Shaping a helical minibinder against MraZ

The surface this binder covers on MraZ, a transcriptional regulator from Eubacteriales, is assembled from helices and the loops beside them. It is rich in leucine and other nonpolar side chains, with polar and charged groups scattered among them. The binder is an 82-residue miniprotein with three helices.

Target sequence, possibly a single domain: MLGGEYRHTLDPKNRIFTPAKLRDELGSTFCVAKSLRDKCLKVFSLAGWEAYLAPLREQNRKLQDQVFRILNSTSAQVTPDAQGRILLTQELVDYAEIEKNAVVVGCGDYAEIWSEENYEKMKSETDMADILRQLEELGL

Starting binder: SEEEEEEREAVRFFKKILREAKEASKNKDVDALMRKIIETAEYMENSKNPLIQQMRNYVMDELLRMLLKVAREQQEEEKEAQ

Computed backbone of the complex, before any changes:
């Protein structure tokens, strides 16, 4: 089970340290994907990624393929280097808005990587409430 | 303004998507939920309007949550019916 909160920096080559305790659970190669709702990244073991998507594998094959393509286009497989750092694509870094300071947090079945700024904002308020308010102001 | 009109159009689109998804969820129509994900993913994908992108992301997440919930429930019902 993935847990803990760890503060690290993204280096100029888009590498970030992954804590050893998380790497023990994630395995030697694991998946980093865009979070759909939050401006952060989700980190799954390969088995965890398969389990996350498992309900979709029993569905209409044509639609399933399109949905998987959409979901997989937001992900990348990574392998930590000898020092435990993973290389993030520029697309993932830009999506999560990480400039330098990042927070890696275990969330049970997966981990998350946040910019420090967005993490602190998330802890102090909810973006969902803001989106819902904006929808209501526009006449729902 | 053009931006405000675009935002109103997007709100109408996303509200329709969520309404149809709730109906599909009640009917346990997994195919319909998957189609809504595809429609939402294609809608204004390249828009530079940050509000539209936030709404799109929110709706995508809600759709995925509905889809996975209904798909899991359908599998459990099929197992119990066996």

All structures and binding effects here come from computer modelling, and none has been measured. Each round makes substitutions in the incumbent, the best design so far, and is judged against it.

Round 1. What does L67R, in the binder's third helix, do? Prediction: it underperforms the starting design in silico. Binder Leu67 rests against the target's Leu56, whereas the arginine variant cannot be placed with confidence. A charged side chain probably makes a poor partner for that nonpolar spot.

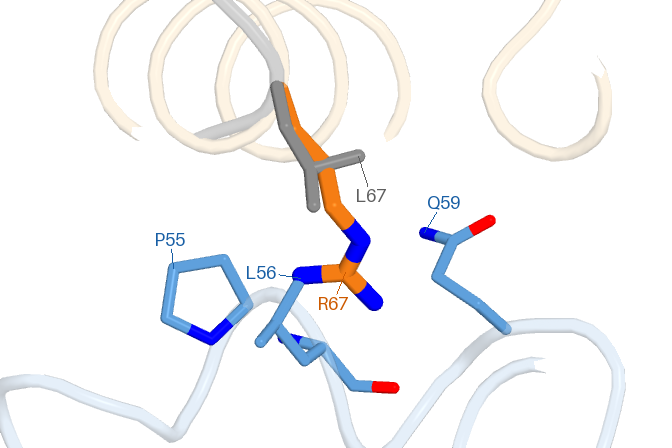
L67R laid onto the earlier design's pose, with the old side chain gray, the new one orange and target Pro55, Leu56 and Gln59 blue. The close-ups each come from a single predicted structure, whose polar contacts are dashed; only those that persist from model to model count as bonds in the text.

Round 2. How do R35Y in helix 2 and L68P in helix 3 fare together? Prediction: the pair is severely damaging. Binder Arg35 lies against target Leu63, and binder Leu68 nestles among target Tyr52, Pro55 and Leu56. The variant has no reliable pose. Proline is the likelier culprit, since it disrupts helical hydrogen bonding and removes the leucine's reach, but the effects are not separated.

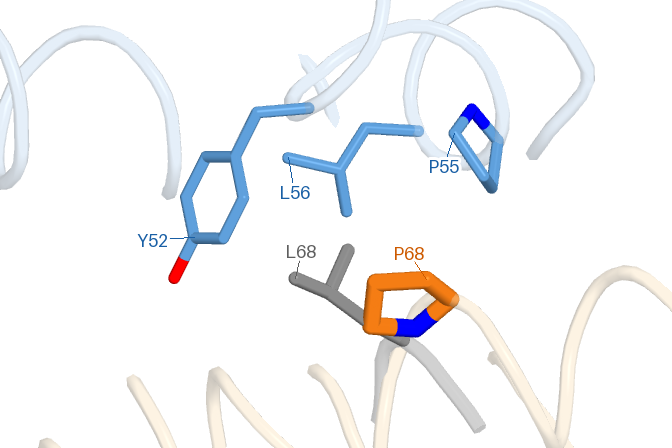
L68P beside target Tyr52, Pro55 and Leu56.

Round 3. What about I38L in helix 2 with R65K in helix 3? Prediction: the variant scores below the incumbent. Binder Ile38 meets target Gln66 and Val67, while binder Arg65 touches the like-charged target Arg37. Leucine changes the branching, and lysine keeps the positive charge. The new binding arrangement is too uncertain to show which matters.

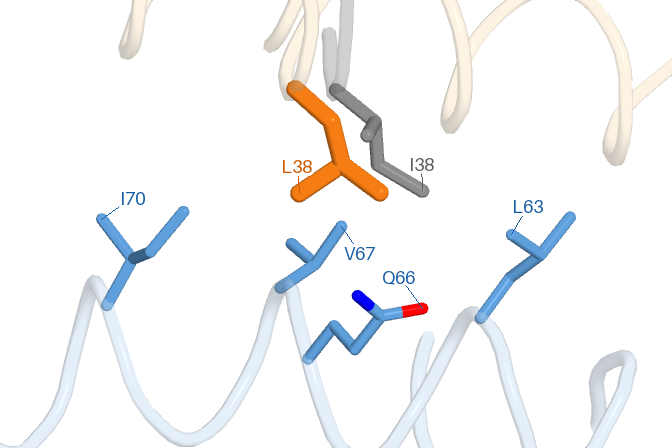
I38L with target Leu63, Gln66, Val67 and Ile70.

Round 4. What follows from R65M and L67I, both in helix 3? Prediction: the combination is computed to be unfavorable. Methionine removes the like charge near target Arg37, and isoleucine stays nonpolar where the leucine met target Leu56, yet no dependable pose emerges. Isoleucine's branch near the backbone may fit less well, though either substitution could be responsible.

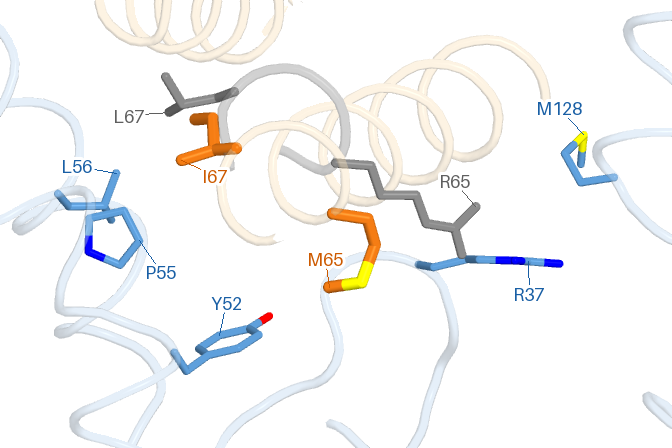
R65M and L67I with target Arg37, Tyr52, Pro55, Leu56 and Met128.

Round 5. How does I37F, in helix 2, compare? Prediction: it outperforms the incumbent in silico by a wide margin. Binder Ile37 only grazes target Val67 and Ile70. Phenylalanine presses against both and extends to target Leu71, while binder Arg72 picks up target Pro55. The large ring appears to fill a hydrophobic space that isoleucine left partly empty. I37F is carried forward.

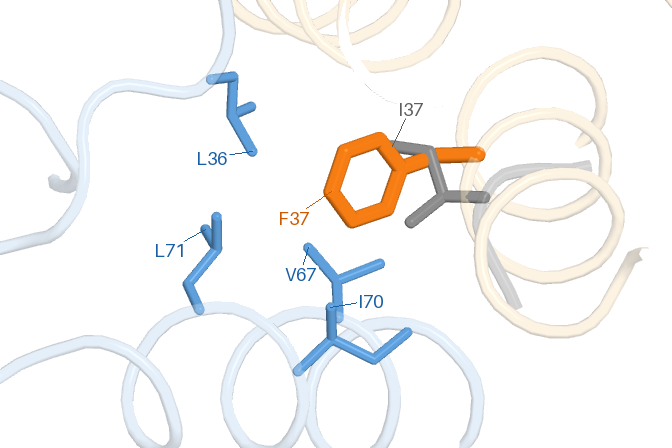
I37F with target Leu36, Val67, Ile70 and Leu71.

Round 6. What happens with L64M and L67F in helix 3? Prediction: this design scores below the new incumbent. Binder Met64 keeps target Leu71 and adds Leu36; binder Phe67 keeps target Leu56 and adds Pro55 and Gln59. Binder Met34 also reaches Leu56. However, binder Phe37, Leu68 and Ala71 lose their hold on target Leu71, Leu56 and Pro55, respectively. The new side chains seem to gain ground at their neighbors' expense.

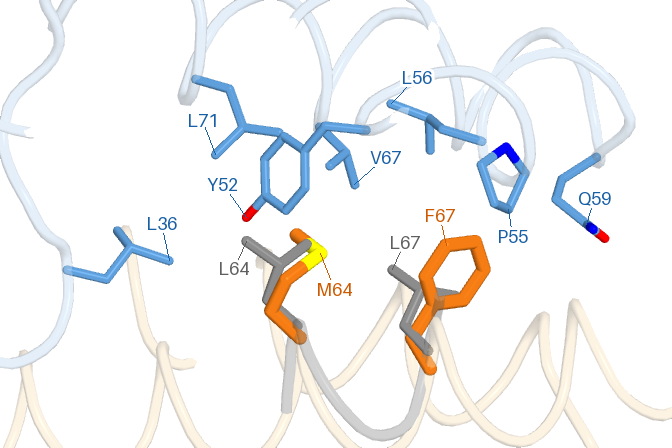
L64M and L67F among target Leu36, Tyr52, Pro55, Leu56, Gln59, Val67 and Leu71.

Round 7. And L68A, in the same helix? Prediction: the substitution is damaging. Where the binder's leucine spans target Tyr52, Pro55 and Leu56, alanine reaches only Pro55. Binder Arg72 and Gln75 also let go of that proline, and Gln75 loses a hydrogen bond to its backbone. Because alanine suits helices, the cost probably reflects lost hydrophobic contact.

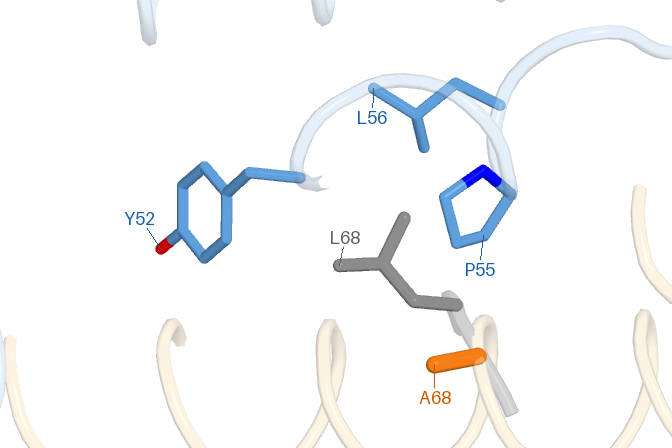
L68A near target Tyr52, Pro55 and Leu56.

Round 8. What is the effect of M34N with A41Y, in helix 2? Prediction: the pair is computed to be strongly unfavorable. Binder Asn34 retains the methionine's partners, target Leu63 and Val67, but trades Gln59 for Gln64. Binder Tyr41 meets target Ile70, as alanine did. Nearby contacts shift, and binder Asp31 gains a salt bridge to target Arg61. Burying a polar amide against nonpolar residues may be costly, or the tyrosine may be too bulky.

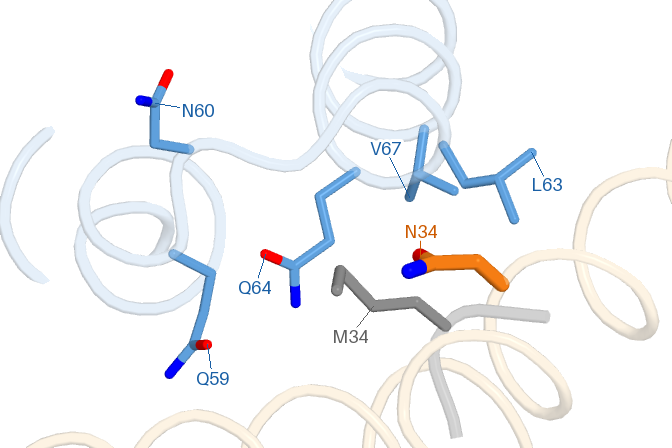
M34N with target Gln59, Asn60, Leu63, Gln64 and Val67.

Round 9. Where does L64V, in helix 3, land? Prediction: it underperforms the incumbent in silico. Binder Leu64 sits firmly against target Leu71, but valine merely brushes Leu36, Tyr52 and Leu71. Binder Glu78 also ends up near the like-charged target Glu58. Valine looks too short here, and since the methionine variant also fell behind, leucine's particular shape may matter.

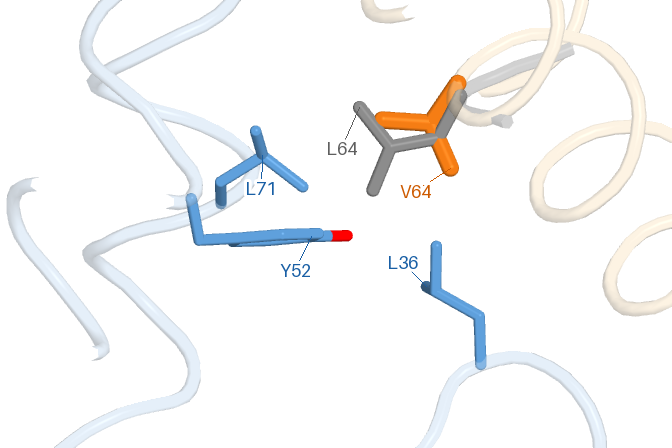
L64V with target Leu36, Tyr52 and Leu71.

Round 10. What do R8E in helix 1 and M55I in helix 3 change? Prediction: the pair is tolerated, scoring about level with the incumbent. Binder position 8 makes no lasting target contact with either charge. Binder Met55 skims target Leu135, whereas isoleucine settles against Leu135 and Leu140, and binder Val11 gains target Leu138. Possibly offsetting this, binder Gln75 slips off target Pro55 and binder Glu78 approaches target Glu58. Neither substitution is kept.

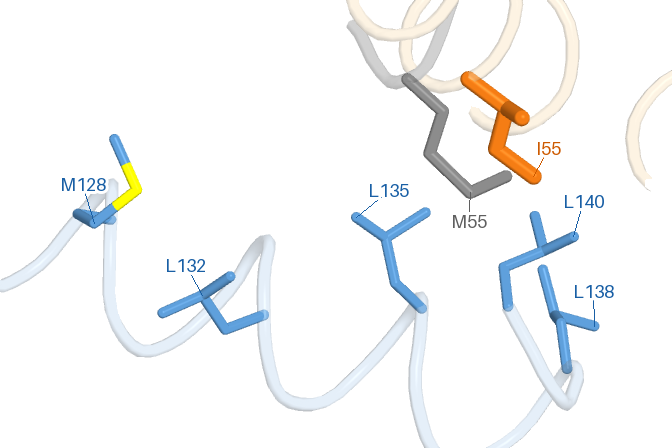
M55I with target Met128, Leu132, Leu135, Leu138 and Leu140.

Round 11. How does the design respond to Q54N, in helix 3? Prediction: the change is computed to be roughly neutral. Binder Gln54 has no persistent partner in this incumbent, and the shorter amide makes only glancing contact with target Ile131. Little seems to be at stake, and glutamine stays.

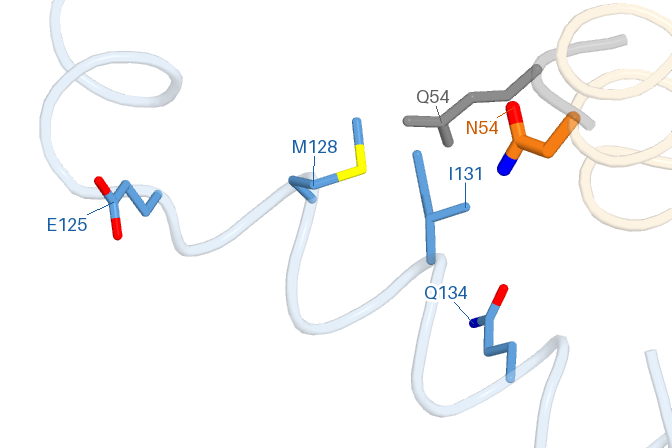
Q54N near target Glu125, Met128, Ile131 and Gln134.

Round 12. What comes of R35K in helix 2 plus D61E in helix 3? Prediction: the variant scores below the incumbent. Binder Lys35 touches target Leu63 as arginine did. Binder Glu61 still lies against target Leu36 and Arg37, but the aspartate's salt bridge to Arg37 is gone. Although binder Arg65 no longer crowds that arginine's charge, the lost bridge is a plausible cause: a longer acid need not put its carboxylate in the same place.

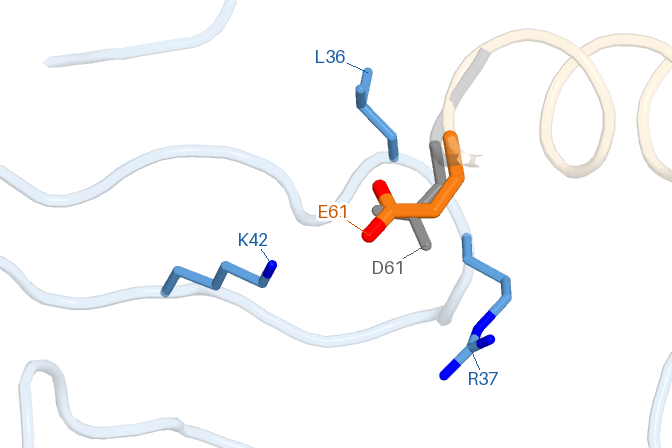
D61E with target Leu36, Arg37 and Lys42.

Round 13. How do F37E in helix 2 and A71V in helix 3 perform? Prediction: they underperform the incumbent badly in silico, and the binder's placement becomes uncertain. Glutamate replaces the ring that covered target Val67, Ile70 and Leu71, and valine adds bulk where binder Ala71 met target Pro55. A charge in that hydrophobic patch is the natural suspect, consistent with round 5, though valine may contribute.

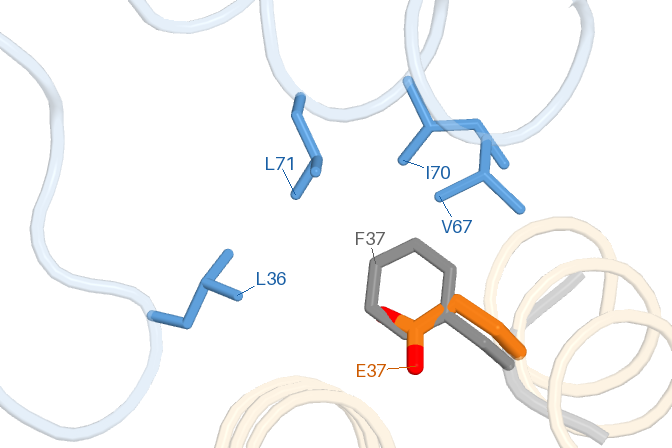
F37E with target Leu36, Val67, Ile70 and Leu71.

Round 14. What about V30A in helix 2 together with N57G in helix 3? Prediction: the pair is advantageous. Binder Ala30 keeps only a faint touch on target Gln59, which valine leaned against. Binder Asn57 grazed target Leu36 and Tyr95; glycine grazes Leu36 and Arg37. Binder Ala71 gains target Gln59, while binder Gln75 loses target Pro55. The contacts do not clearly explain the gain, though smaller residues may let the helices settle better. Both substitutions join the incumbent.

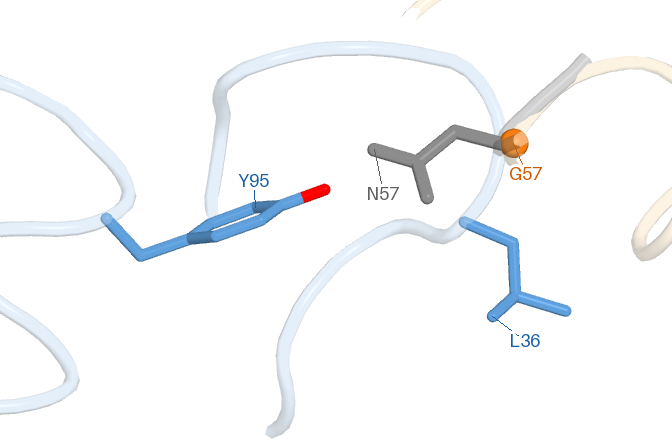
N57G near target Leu36 and Tyr95.

Round 15. What does Q75N do, late in helix 3? Prediction: it scores on a par with the incumbent. The binder's asparagine keeps the glutamine's contact with target Glu58 and adds a hydrogen bond to the backbone of target Pro55. Such a bond may be worth little if water could satisfy the same groups. The incumbent is unchanged.

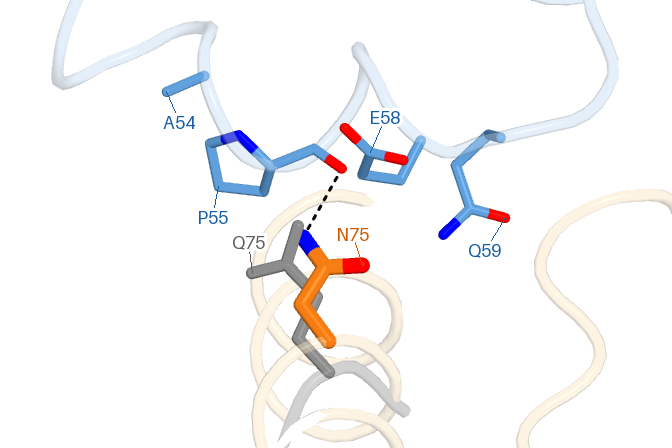
Q75N with target Ala54, Pro55, Glu58 and Gln59.

Round 16. How does K15L, in helix 1, turn out? Prediction: it is tolerated, with no clear gain or loss. Binder Lys15 lies along target Leu138 and Leu140, while leucine touches Leu135, Glu136 and Leu140. Lysine's hydrocarbon stem may already supply the nonpolar surface needed here, and it is retained.

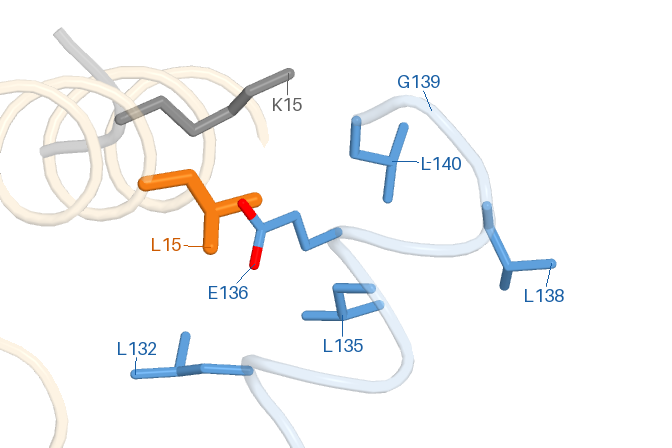
K15L with target Leu132, Leu135, Glu136, Leu138, Gly139 and Leu140.

The best design overall is the one from round 14, carrying V30A, I37F and N57G. It is predicted to outperform the start by a large margin, with a confidently modelled interface.

Final binder: SEEEEEEREAVRFFKKILREAKEASKNKDADALMRKFIETAEYMENSKNPLIQQMRGYVMDELLRMLLKVAREQQEEEKEAQ

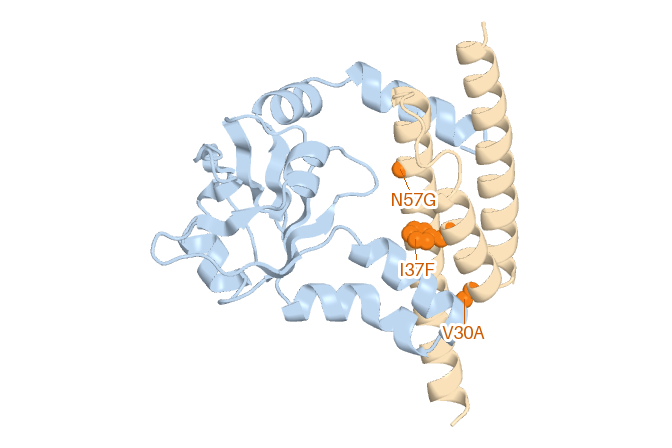
The final complex, with the target pale blue, the binder pale orange and side chains that differ from the start as orange spheres.

What does MraZ want from a binder? Above all, the predictions favor well-fitted hydrophobic side chains on helices 2 and 3. The clearest case is phenylalanine at binder position 37, covering target Leu36, Val67, Ile70 and Leu71. Leucine is preferred at binder position 64, against target Tyr52 and Leu71; at 67, against Leu56; and at 68, against Tyr52, Pro55 and Leu56.

On evidence from paired substitutions, the predictions also favor keeping binder Met34 and Ile38 by target Val67, alanines at binder positions 41 and 71, and binder Asp61 for its salt bridge to target Arg37. Small residues at binder positions 30 and 57 help as a pair, while 8, 15, 54, 55 and 75 tolerate the alternatives tried.

The changes to avoid, by these predictions, are charged or polar groups in the hydrophobic patches, proline within helix 3, shorter side chains at binder positions 64 and 68, and extra bulk that displaces a neighbor's contacts.